Student: An aspartate on a helix of acyl carrier protein, from Pseudomonadota, offers a negative charge beside a hydrophobic patch. How does this nanobody meet that site?

The target sequence is: MDSAALKEKLIAVLGQIQADSGLECPPLTGATKPIENLPKFDSKVWPVATTILATETGATIPNDVNIFVDETTKLPRSIDEIAAFVCALLKKQSEKEAAAA

The starting nanobody is: QVQLVESGGGLVRPGGSLRLSCAASGSTRGIVVMGWYRQAPGKQRELVARITRSGGTNYADSVKGRFTISRDNAKNAVYLQMNSLKPEDTAVYYCNAMVLGDDFYEYWGQGTQVTVSS

Predicted starting complex, target first:
Amino acid sequence: MDSAALKEKLIAVLGQIQADSGLECPPLTGATKPIENLPKFDSKVWPVATTILATETGATIPNDVNIFVDETTKLPRSIDEIAAFVCALLKKQSEKEAAAA
Amino acid sequence: QVQLVESGGGLVRPGGSLRLSCAASGSTRGIVVMGWYRQAPGKQRELVARITRSGGTNYADSVKGRFTISRDNAKNAVYLQMNSLKPEDTAVYYCNAMVLGDDFYEYWGQGTQVTVSS
Repeated sequence: MDSAALKEKLIAVLGQIQADSGLECPPLTGATKPIENLPKFDSKVWPVATTILATETGATIPNDVNIFVDETTKLPRSIDEIAAFVCALLKKQSEKEAAAA
Repeated sequence: QVQLVESGGGLVRPGGSLRLSCAASGSTRGIVVMGWYRQAPGKQRELVARITRSGGTNYADSVKGRFTISRDNAKNAVYLQMNSLKPEDTAVYYCNAMVLGDDFYEYWGQGTQVTVSS
């Protein structure tokens, strides 16, 4: 799955979460930072969003990995950055599976 | 406010097949993910398979190619087709639902025993 397709899925997941929670969803772009720009997008919701995205993409996202915050810098990620991060996880996963075969 | 009831477990020989079913009732409109987990004696509960409302799926490595998760939105049901069963698949299998509304909720069924033995 390429980064553009993953970004589209991420946007759909975030929109679905806001709608299912009865919350407004501002226009979502690659520059949007979910933690900063989405109402009530807090740490209770991050695991649900991560689970849906991982399931939609086939990615394995470890429980100790935060896709919404860069833990080294403590800065929130934009949608573009999240998509790139998950895309990199998918590439590593695919490479490990090919090597183990 | 969601109840999950599993069925379809039982005893099967190695190489055999079983189909698990999970019916959801109650306030099911907010269900965003359903899935199957399993717990063998003395082990931690582990993910087997998940399916999203849009039909995306994810599987544990140990079951890929052998198990298939599917759903019927009209019946609010999820199924696990288990083929090529091995003794290592012996566990209590739990249905799980993630529900999103005003807050996040996770619900579990009571479990159904699957035993793979000669």

Tutor: All structures and binding outcomes here are computed, not measured. Numbering is sequential along each chain, not by an antibody scheme. That aspartate, target D20, forms a salt bridge with binder R53 in CDR2, a loop that also hydrogen-bonds to target E56. CDR1 and CDR3 cover target I17, V48, T51 and I52. Each variant builds on the current lead, and only improvements carry forward.

Student: Binder T52 touches target I52 and T55 and hydrogen-bonds to E56, while F104 in CDR3 rests on target V48. Does T52S+F104I bind less or more avidly than the start?

Tutor: More avidly, by prediction, so it becomes the current lead. S52 keeps the hydrogen bond, I104 spans target K44, V45 and V48, and binder T57 gains a backbone hydrogen bond with target T55. Smaller side chains may allow closer seating, but neither substitution can be credited alone.

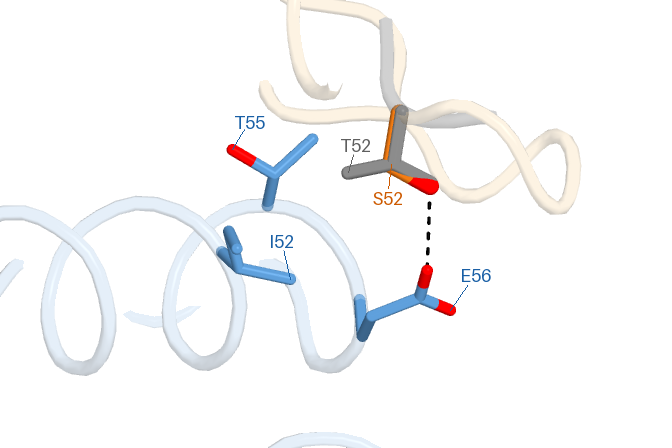
T52S near target I52, T55 and E56, with the old side chain gray, the new orange and target residues blue. Each close-up shows one of several predicted models, with close polar atoms joined by dashes; the text follows the consensus of the predictions, so the two can differ.

Student: R53P replaces the arginine paired with target D20. If I order it, should I expect better or worse binding?

Tutor: Expect far worse, with no reliable pose. Proline cannot form the salt bridge and may also distort CDR2.

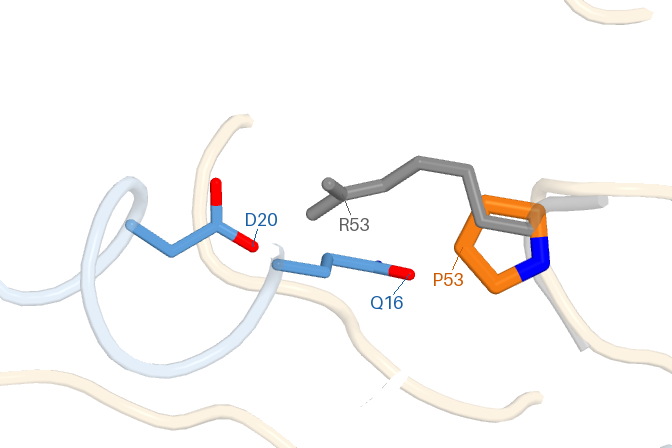
R53P with target Q16 and D20.

Student: N58 in CDR2 touches target G58 and hydrogen-bonds to the backbone of target A54 and A59. Does N58Q weaken or strengthen the association?

Tutor: Neither, as modelled. Glutamine retains the contacts with target G58 and A59, so one amide apparently serves about as well as the other.

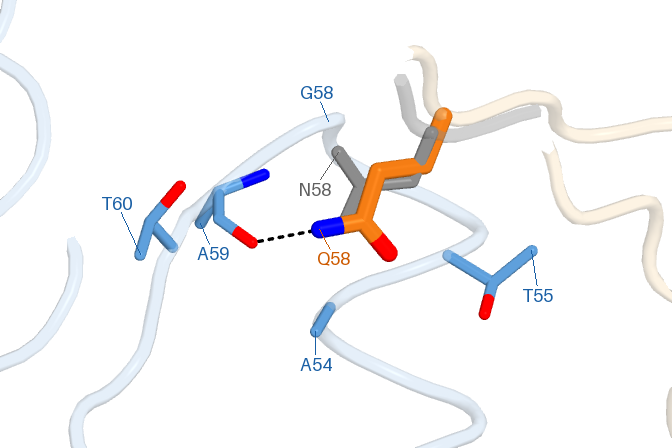
N58Q with target A54, G58 and A59.

Student: In CDR3, L100 lies against target I17, D20 and V48, and D103 grazes target K44. Does L100F+D103V bind less or more avidly?

Tutor: About equally, in the prediction. F100 adds target V45, but binder I104 loses it, and V103 makes no lasting contact. The packing seems merely redistributed.

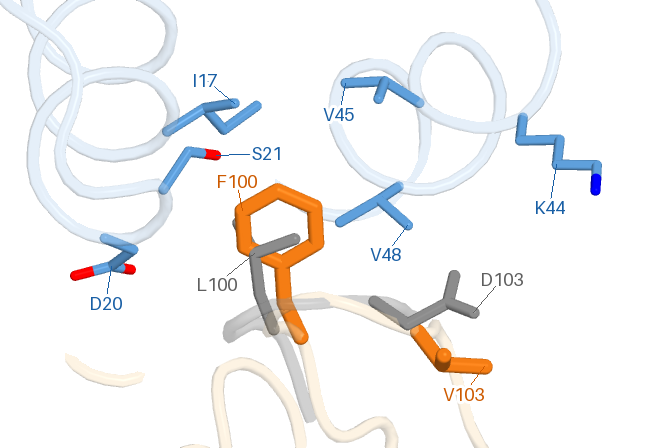
L100F+D103V with target I17, D20, K44, V45 and V48.

Student: R50 in CDR2 leans on target T51. Is R50Y a better or worse binder?

Tutor: Far worse; predicted binding drops sharply. Tyrosine touches target T51 and T55, while binder M98 loses target V48. The rigid ring may disturb neighbouring packing, though the contacts hardly explain so large a drop.

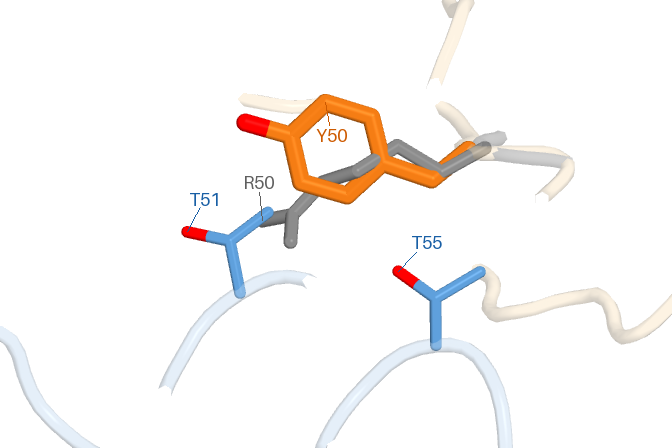
R50Y with target T51 and T55.

Student: Does R53Y, replacing the partner of target D20 with an aromatic residue, weaken or strengthen the association?

Tutor: It greatly weakens the predicted association, leaving no trustworthy pose. Tyrosine lacks proline's backbone restriction, so the lost charge is the likely common cause.

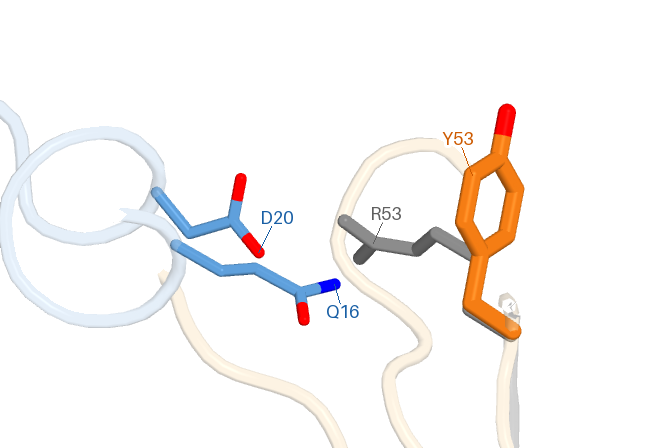
R53Y with target Q16 and D20.

Student: G56 in CDR2 skims target T55 and E56, and M98 in CDR3 contacts target V48 and T51. Does G56L+M98L bind less or more avidly?

Tutor: Far less avidly, by prediction, and no convincing complex emerges. Leucine may not fit where glycine sits, but this pair cannot separate the two effects.

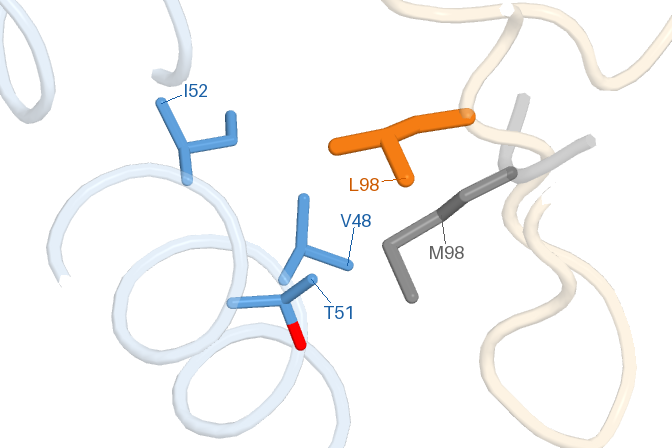
M98L with target V48, T51 and I52.

Student: I'm considering N58Y, which replaces the asparagine bonded to the target backbone at A54 and A59. Better or worse?

Tutor: Better; predicted binding improves, and this becomes the current lead. Y58 lies along the target loop at G58, A59 and T60 and hydrogen-bonds to T60. Binder V33 and R50 also gain packing. The ring probably covers surface that neither amide can.

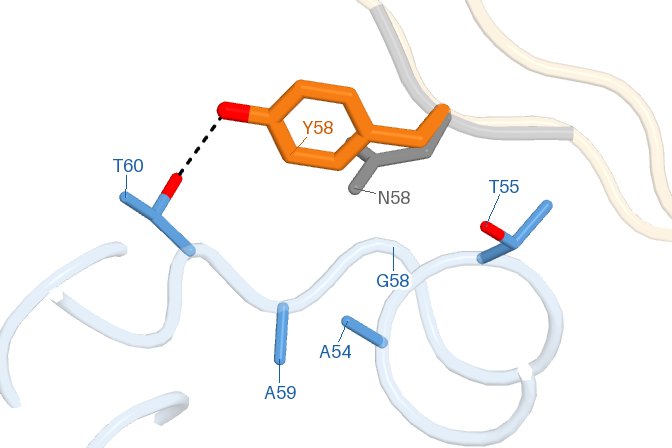
N58Y with target G58, A59 and T60.

Student: V32 in CDR1 touches target I52, and binder R53 still pairs with target D20. Does V32H+R53H weaken or strengthen the association?

Tutor: It weakens it severely in the prediction, with no dependable pose. Histidine is mostly uncharged, so the salt bridge is again the suspect, although V32H may contribute.

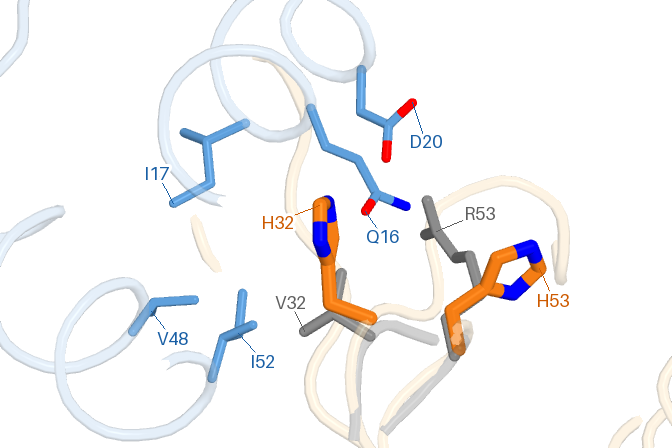
V32H+R53H with target I17, D20 and I52.

Student: G56N adds a side chain where the binder only brushes target T55 and E56. Less or more avid?

Tutor: Far less avid, as computed. Asparagine touches and hydrogen-bonds to target E56, but the backbone bond between binder T57 and target T55 disappears. Glycine probably permits a close approach or loop shape that asparagine, and perhaps leucine, prevents.

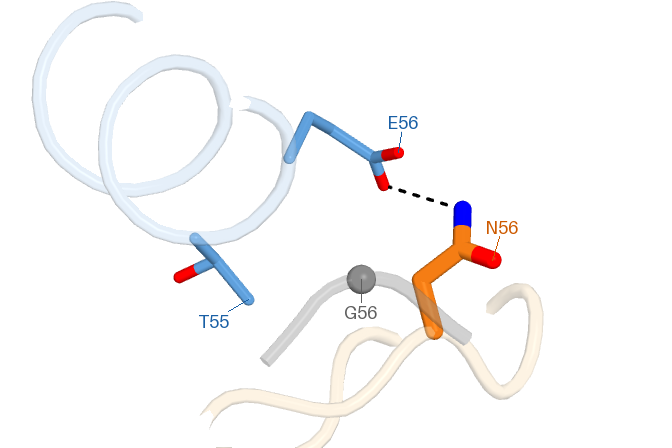
G56N with target T55 and E56.

Student: Binder M98 meets target V48 and T51, and binder I104 meets target K44, V45 and V48. Would M98L+I104P bind better or worse?

Tutor: Neither; predicted binding is about the same. L98 keeps only target T51, and P104 has no stable contact. Binder L100 and Y105 pick up target V48, and Y105 also reaches target P47, which may compensate.

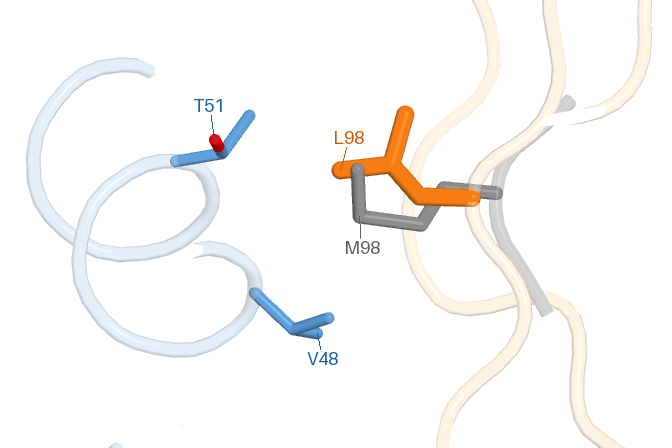
M98L with target V48 and T51.

Student: In the current lead, L100 touches target I17 and D20. Does L100I weaken or strengthen the association?

Tutor: It strengthens the modelled association and becomes the current lead. I100 keeps both contacts and adds target S21 and V48. Branching nearer the backbone seems to suit this space between helices; the bulkier phenylalanine, alongside D103V, brings no gain.

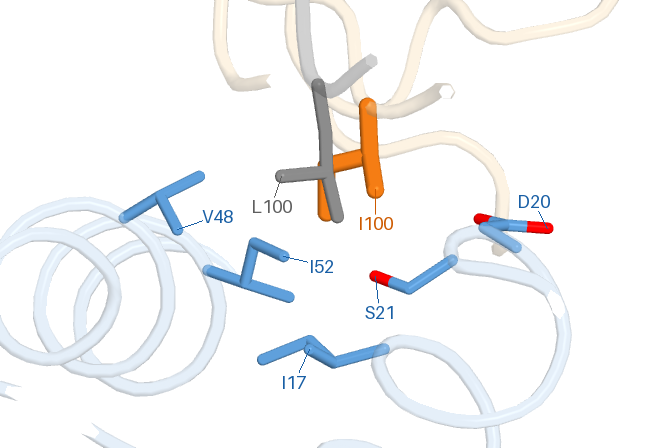
L100I with target I17, D20, S21 and V48.

Student: What about M98L alone, replacing the methionine against target V48 and T51? Less or more avid?

Tutor: About equally avid, by prediction. Leucine keeps both contacts, though binder V33 loses target T51. That points to G56L as the likely problem in G56L+M98L.

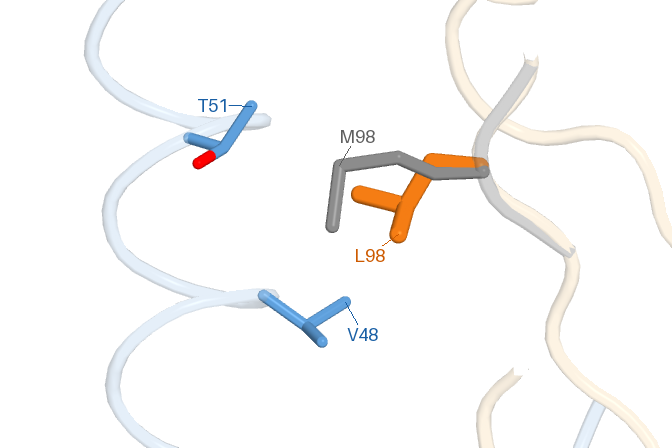
M98L with target V48 and T51.

Student: Neither G30 in CDR1 nor E106 in CDR3 touches the target consistently. Would G30R+E106D bind better or worse?

Tutor: Worse; predicted binding drops. R30 hydrogen-bonds to the backbone of target D20, D106 stays uninvolved, and binder V33 loses target T51. Replacing glycine might strain CDR1, but the contacts do not settle the cause.

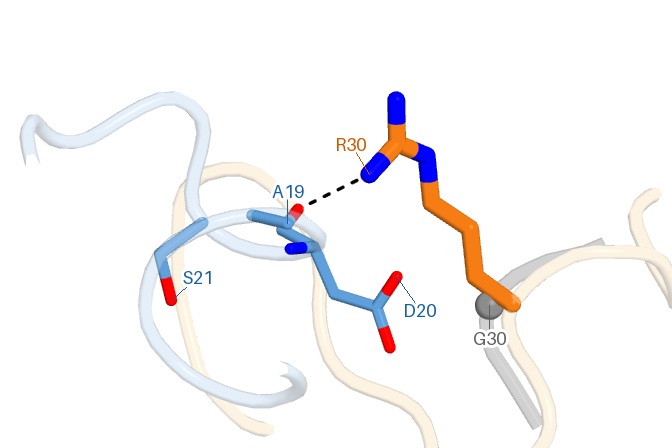
G30R with target A19, D20 and S21.

Student: G101 in CDR3 only grazes target D20 and S21. Does G101K weaken or strengthen the association?

Tutor: Neither, as modelled. Lysine grazes the same residues without forming a salt bridge, so simply placing a positive charge nearby seems insufficient.

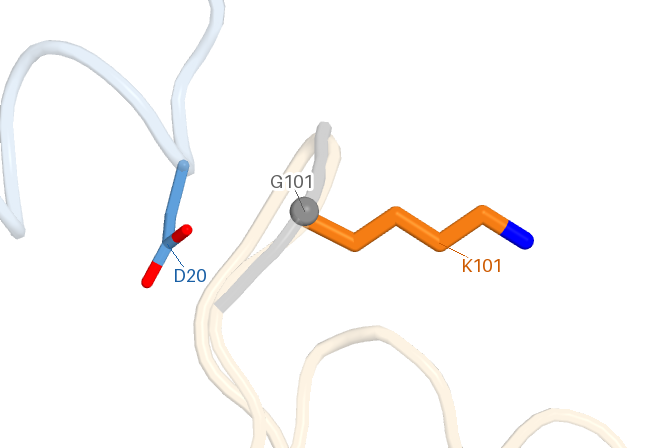
G101K with target D20.

Student: T28 in CDR1 has no persistent contact, while binder M98 sits on target V48 and T51. Does T28V+M98L bind less or more avidly?

Tutor: About equally, as computed. V28 stays off the interface, L98 keeps only target T51, and binder V33 loses that threonine. Both positions appear to tolerate these modest substitutions.

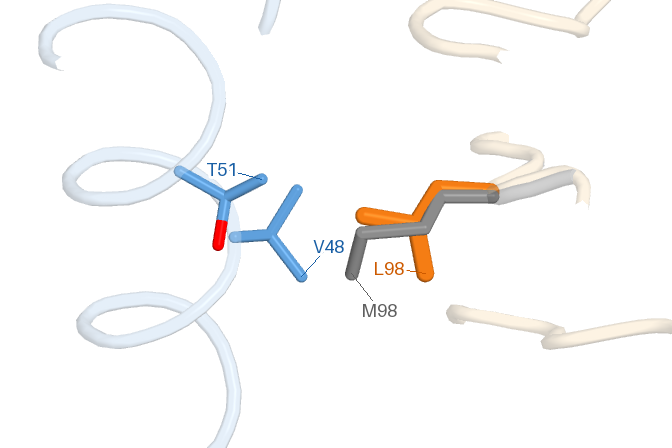
M98L with target V48 and T51.

Student: Binder S52 nestles against target T55 and E56, hydrogen-bonding to the glutamate. Would S52K bind better or worse?

Tutor: Far worse, by prediction, with no credible pose. Although lysine complements the glutamate's charge, there is probably room only for something short, like serine or threonine.

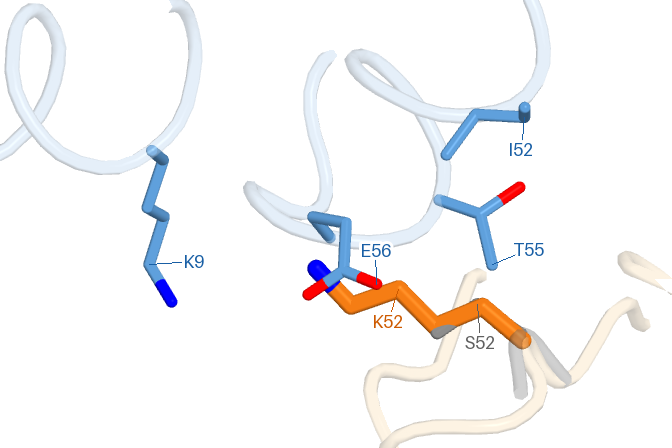
S52K laid onto the earlier design's pose, with target K9, I52, T55 and E56.

Student: Which design comes out best overall?

Tutor: T52S+N58Y+L100I+F104I, which has a confidently modelled interface and is predicted to bind far better than the start.

Its sequence is: QVQLVESGGGLVRPGGSLRLSCAASGSTRGIVVMGWYRQAPGKQRELVARISRSGGTYYADSVKGRFTISRDNAKNAVYLQMNSLKPEDTAVYYCNAMVIGDDIYEYWGQGTQVTVSS

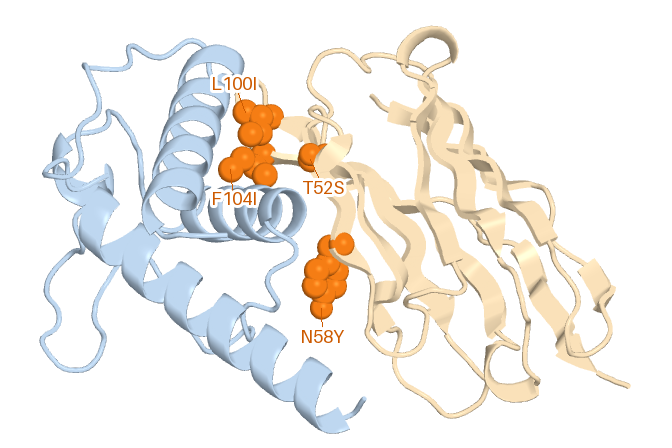
The whole final complex, target pale blue and binder pale orange, with side chains that differ from the start as orange spheres.

Student: So what does this target want from a binder?

Tutor: The predictions favor a closely seated CDR2. That means arginine at 53 for target D20, small hydroxyl side chains at 52 and 54 for target E56, and glycine at 56, which seems to preserve the backbone bond to target T55. Arginine at 50 rests on target T51 and T55, and tyrosine at 58 covers the target loop from G58 to T60.

On the hydrophobic patch, they favor aliphatic side chains: isoleucine at 100 between target I17 and V48, and methionine or leucine at 98 over target T51. Binder V32 and V33 cover target I52, and binder I104 covers target V45 and V48, though their individual contributions are unresolved.

They argue against removing the charge at binder position 53, putting a long side chain at 52, replacing the glycine at 56, or placing tyrosine at 50. An extra hydrogen bond or contact is not expected to help if it disrupts the fit around it.